Target, a nuclear transport factor 2 family protein from Bacillota: MGRTTQQYKAIEKVIEDYVTGTNGDVDLLKEKVFLPTALINGSPIAELYEIVKERGETHSTGCIDWADIQNGVASLRVLIEDWHGQDYVEYLQLLKENGRWTIISKAFDSYVDTFVI

Starting binder, a nanobody (VHH): EVQLVESGGGLVQPGGSLRLSCAASGFHFIFYLMSWVRQAPGKGLEWVATISPSGRYKYYVDSVKGRFTISRDNAKKSLYLQMNSLRAEDTAVYYCARSFTHPRDFSDLNFLDHRGQGTLVTVSS

The site combined a helical stretch of the target (E47 to R55), a strand (F108 to S110) and loops around I40, W83 to Q86, and V112. The binder's CDR1 lay mainly against the helical stretch, CDR2 along the strand, and CDR3 against the W83 loop. Numbering runs sequentially along each chain and follows no antibody scheme. All complexes were modeled, and the binding outcomes drawn from them are predictions rather than measurements.

The first candidate, F100K in CDR3, was a far poorer predicted binder than the start. F100 had rested against target R55, W83 and H84, whereas the lysine variant could not be placed reliably on the target. Losing the ring and bringing a positive charge near R55 may both have contributed.

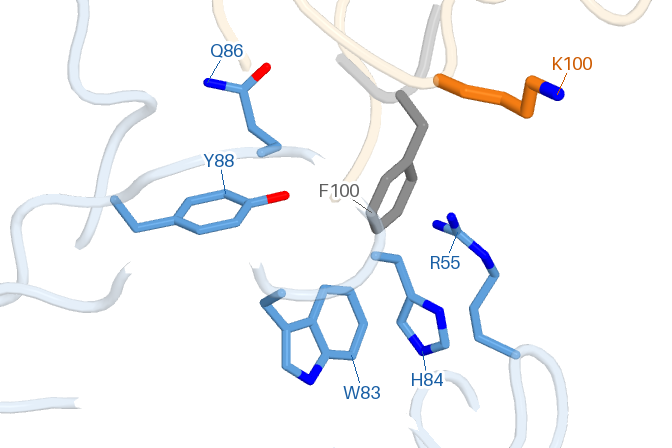
Binder change F100K near target R55, W83 and H84, with the old side chain in gray, the new one in orange and target residues in blue. Here and below, any dashes link polar atoms that lie close in one sampled model; the text goes by what most predictions agree on, which may be fewer bonds.

With H28F in CDR1, computed binding went down sharply. The histidine had hydrogen-bonded to target E47 while lying against E50 and I51, and no convincing complex emerged without it. Phenylalanine has no polar side-chain atoms, so it probably suited this acidic patch poorly.

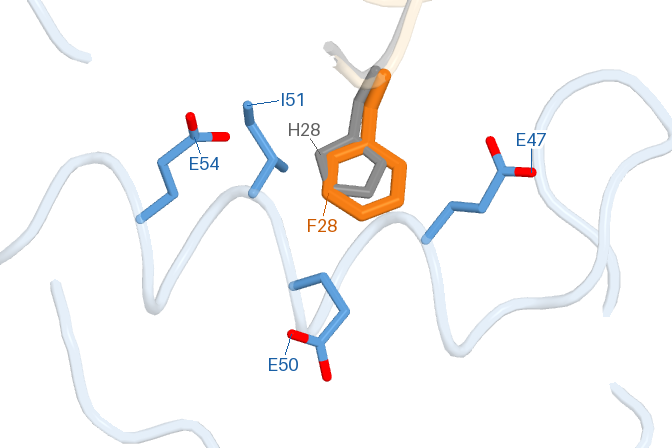
Binder change H28F beside target E47, E50, I51 and E54.

F31L, also in CDR1, underperformed the start in silico by a wide margin. F31 had sat among target I40, E47, L48, I51 and F108, a largely hydrophobic pocket. The leucine variant had no dependable binding geometry, suggesting that a smaller, branched side chain could not stand in for the ring.

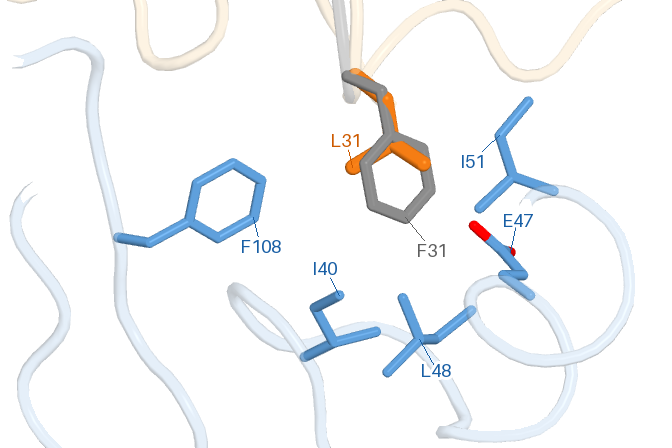
Binder change F31L among target I40, E47, L48, I51 and F108.

H102E in CDR3 outperformed the start in silico and became the running best. Glutamate preserved the backbone hydrogen bond to target Q86, added a hydrogen bond to S110 and leaned on V112. Its flexible reach and its strength as a hydrogen-bond acceptor may explain the gain.

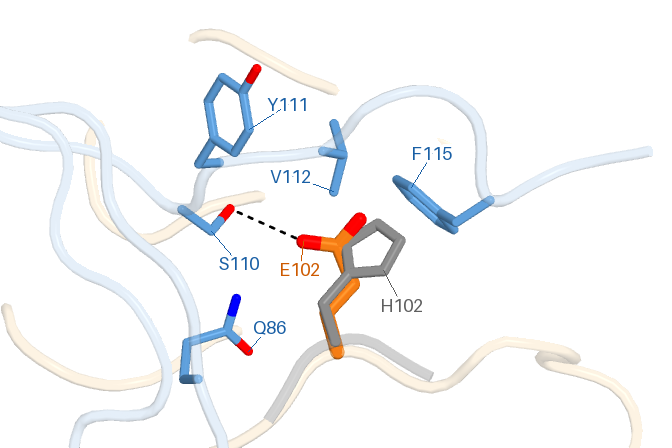
Binder change H102E with target Q86, S110 and V112.

The next candidate, F100W+F106Y in CDR3, was computed to be favorable, and both changes joined H102E in the running best. W100 retained the contacts with target R55, W83 and H84, reached I51 and hydrogen-bonded to the H84 backbone. Binder P53 also gained contact with target F108. Position 106 made no lasting target contact before or after, so the larger indole, with its NH donor, was the likelier cause, although this pair alone could not show that.

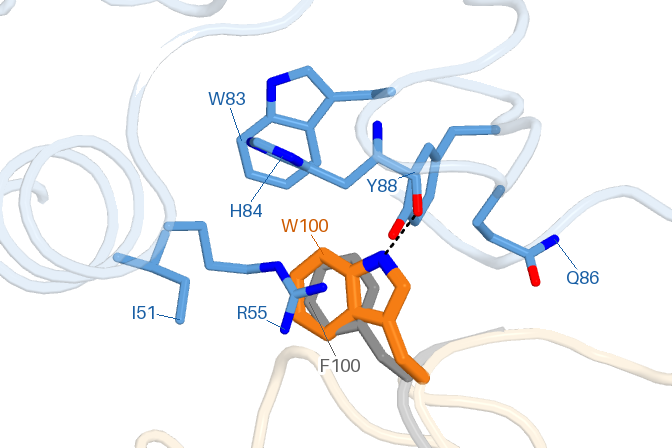
Binder change F100W with target I51, R55, W83 and H84.

R56G in CDR2 gave a better predicted binder and was carried into the running best. Arginine and glycine each only grazed target D109, and the hydrogen bond from binder E102 to target S110 disappeared, so the contacts did not explain the improvement. Glycine may have let the loop turn more comfortably.

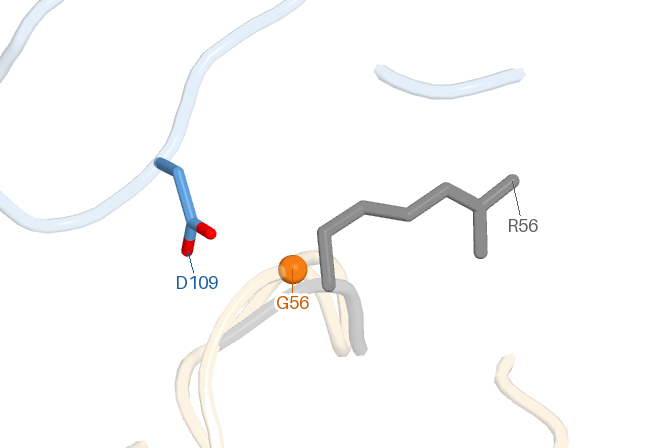
Binder change R56G next to target D109.

The reversion Y106F left computed binding about level, and the running best kept Y106. Neither ring engaged the target consistently, though binder T101 lost a contact it had by then made with target Q86. With the hydroxyl apparently dispensable, the earlier paired gain could reasonably be attributed to F100W.

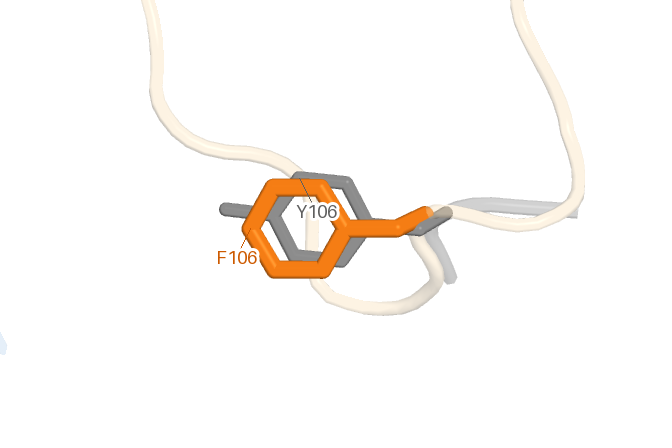
Binder change Y106F, with no target residue near enough to be drawn.

T101N in CDR3 was computed to be neutral and was not kept. Threonine had nestled against target G85 and Q86, while asparagine hydrogen-bonded to the backbone of H84 and G85. The polar contacts seemed to be worth about as much as the packing they replaced.

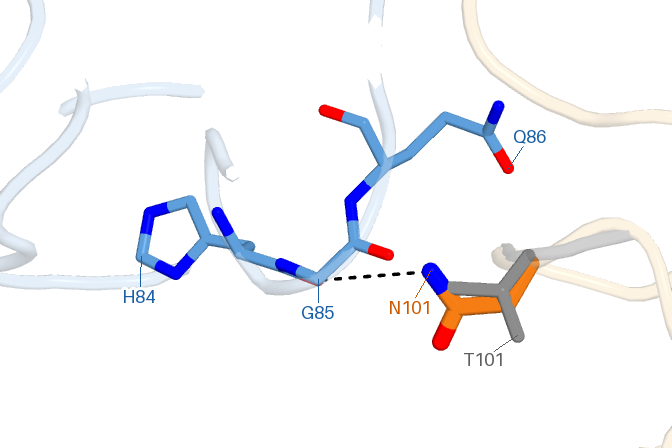
Binder change T101N alongside target H84, G85 and Q86.

S52N in CDR2 underperformed the running best in silico. Serine had hydrogen-bonded to target D109, and asparagine bonded to S110 as well, so the contacts alone did not account for the decline. The bulkier amide may have been awkward to accommodate against the strand.

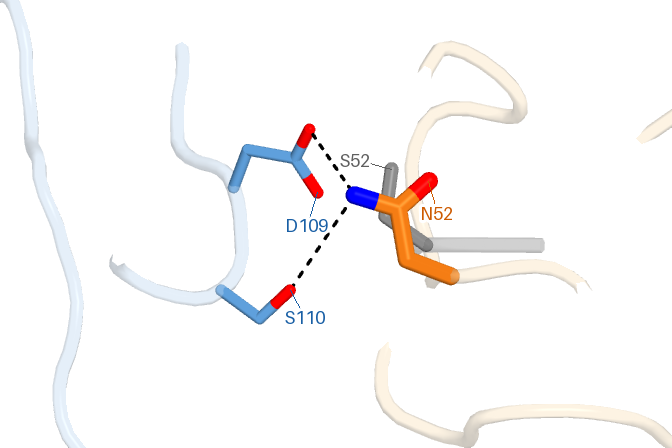
Binder change S52N beside target D109 and S110.

F31G was computed to be strongly unfavorable. Where the ring had filled the space among target I40, E47, L48, I51 and F108, glycine merely brushed I51 and Y88. Binder W100 also lost its hydrogen bond to the target H84 backbone. Together with F31L, this suggested that the pocket needed a large, probably aromatic, occupant.

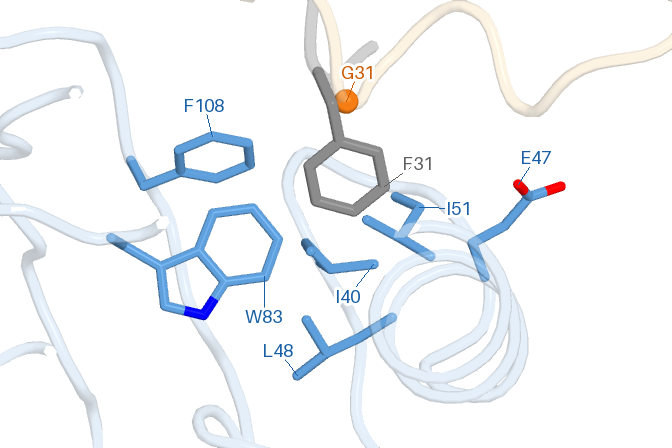
Binder change F31G among target I40, E47, L48, I51 and F108.

Computed binding went down with W100H. Histidine held on to target R55, W83 and H84, including the bond to the H84 backbone, and added a hydrogen bond to R55. However, it no longer reached target I51, and binder T101 slipped off target Q86. Given that phenylalanine had also missed I51, broad ring coverage seemed more valuable here than an extra polar contact.

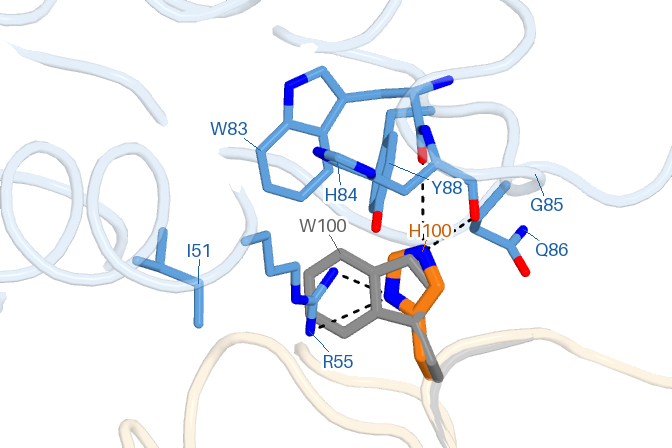
Binder change W100H with target I51, R55, W83 and H84.

L33T in CDR1 performed about like the running best in silico and was left out. Leucine had only skimmed target Q86 and S110, and threonine made no persistent contact. Binder E102 regained its hydrogen bond to target S110 while binder T101 lost its packing against G85 and Q86, shifts that may have offset each other.

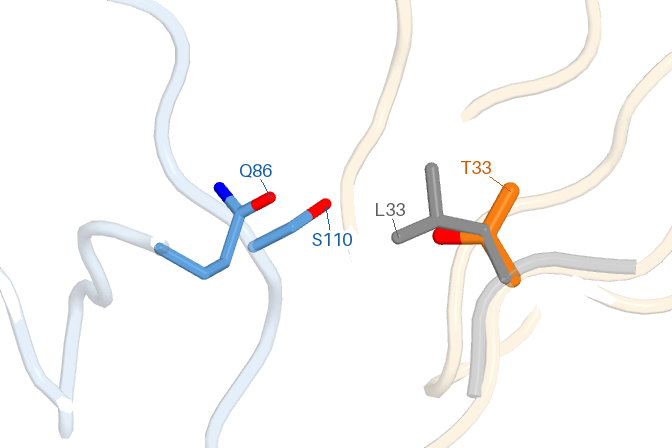
Binder change L33T near target Q86 and S110.

Y32F+S54Y, spanning CDR1 and CDR2, was expected to hurt binding severely. Y32 had lightly touched target I51, E54 and R55, and S54 had fitted against D109, hydrogen-bonding through backbone and side chain. The candidate yielded no trustworthy arrangement on the target. A bulky ring at 54 could have crowded the strand, but the effects of the paired changes could not be separated here.

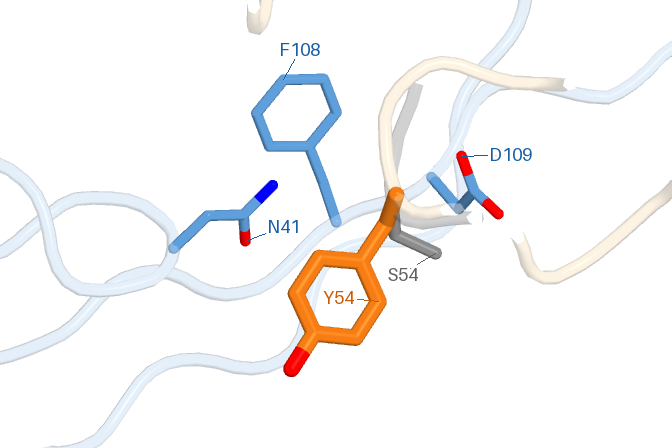
Binder change S54Y with target N41, F108 and D109.

Y57I in CDR2 made little difference to computed binding, so tyrosine stayed. Y57, which lay against target D109 at the start, rested on V112 in the running best. Isoleucine touched both S110 and V112, while binder P53 lost target S110 and binder T101 lost target G85. An aliphatic side chain appeared adequate here.

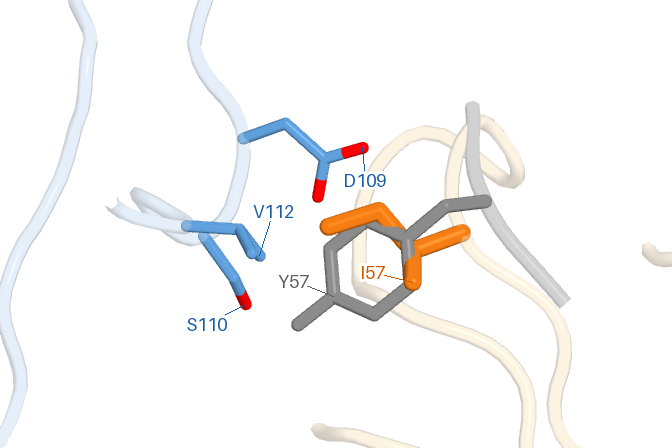
Binder change Y57I beside target D109, S110 and V112.

Y32F on its own was a poorer predicted binder than the running best. Removing the hydroxyl ended the faint contacts with target I51, E54 and R55. Binder W100 also lost its packing against target W83 and H84 and its bond to the H84 backbone. Tyrosine may therefore have helped indirectly, by holding CDR3 in position.

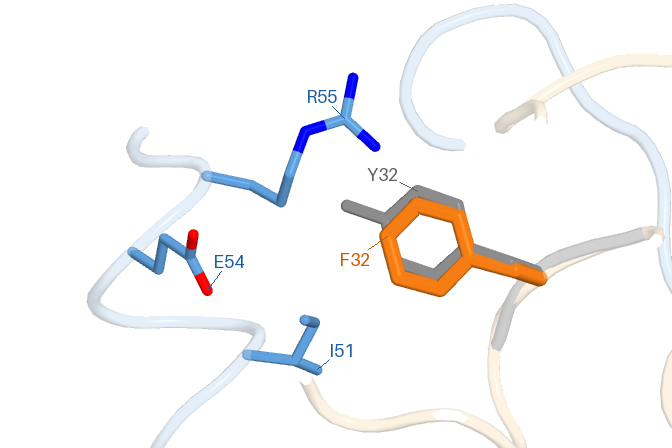
Binder change Y32F near target I51, E54 and R55.

S54R sent computed binding steeply down. Arginine kept the backbone hydrogen bond and packing with target D109 and reached N41, but the serine's side-chain bond to D109 was gone, as was binder T101's contact with target Q86. Despite the opposite charges of arginine and aspartate, a small, well-placed hydroxyl apparently suited this spot much better.

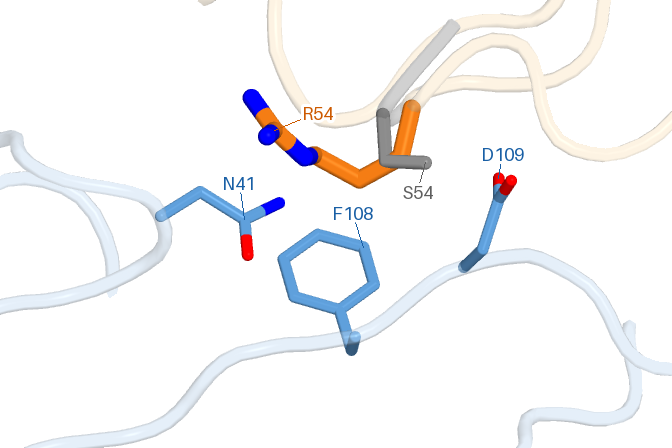
Binder change S54R with target N41, F108 and D109.

L33I+Y57L roughly matched the running best in silico and did not replace it. I33 retained a glancing contact with target Q86 but none with S110. L57 lay on target S110 instead of V112, while binder P53 lost its own contact with S110. As with the single changes at 33 and 57, contacts shifted with little net effect.

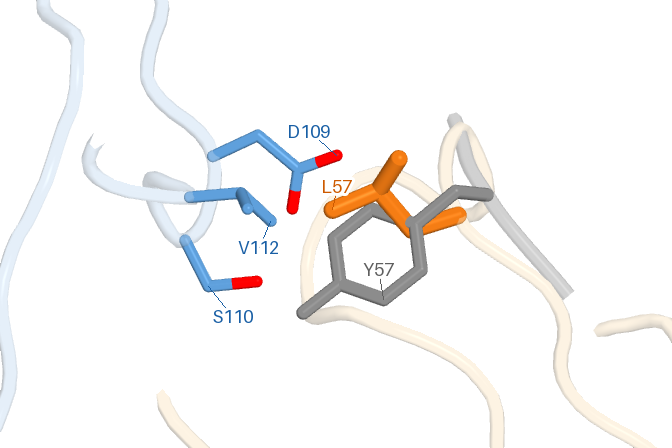
Binder change Y57L beside target D109, S110 and V112.

The overall best design carried R56G+F100W+H102E+F106Y. It was a far better predicted binder than the start, and its interface was modeled with confidence.

Final sequence: EVQLVESGGGLVQPGGSLRLSCAASGFHFIFYLMSWVRQAPGKGLEWVATISPSGGYKYYVDSVKGRFTISRDNAKKSLYLQMNSLRAEDTAVYYCARSWTEPRDYSDLNFLDHRGQGTLVTVSS

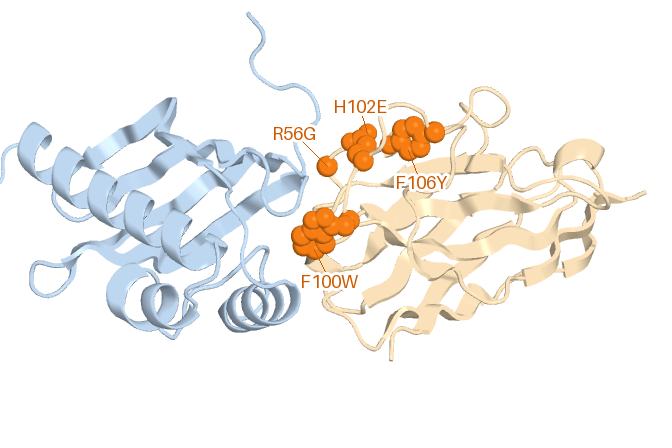
The whole final complex, with the target in pale blue, the binder in pale orange and the side chains that differ from the start as orange spheres.

Against this target, the predictions favored large aromatic anchors: binder F31 in the pocket lined by target I40, L48, I51 and F108, and binder W100 spanning target I51, R55, W83 and H84. Around them, they favored hydrogen-bonding partners for the target's acidic residues, with binder H28 facing E47 and the small serines at 52 and 54 facing D109. Glutamate was preferred at binder position 102, near target Q86 and V112. Binder G56 and Y32 were also favored despite little direct contact, while positions 33, 57, 101 and 106 tolerated the alternatives tried.

The changes to avoid, by the same predictions, were shrinking either anchor, placing lysine at 100, replacing the polar rings at 28 or 32 with phenylalanine, and enlarging the serines beside target D109. An added hydrogen bond or a complementary charge did not by itself raise computed binding.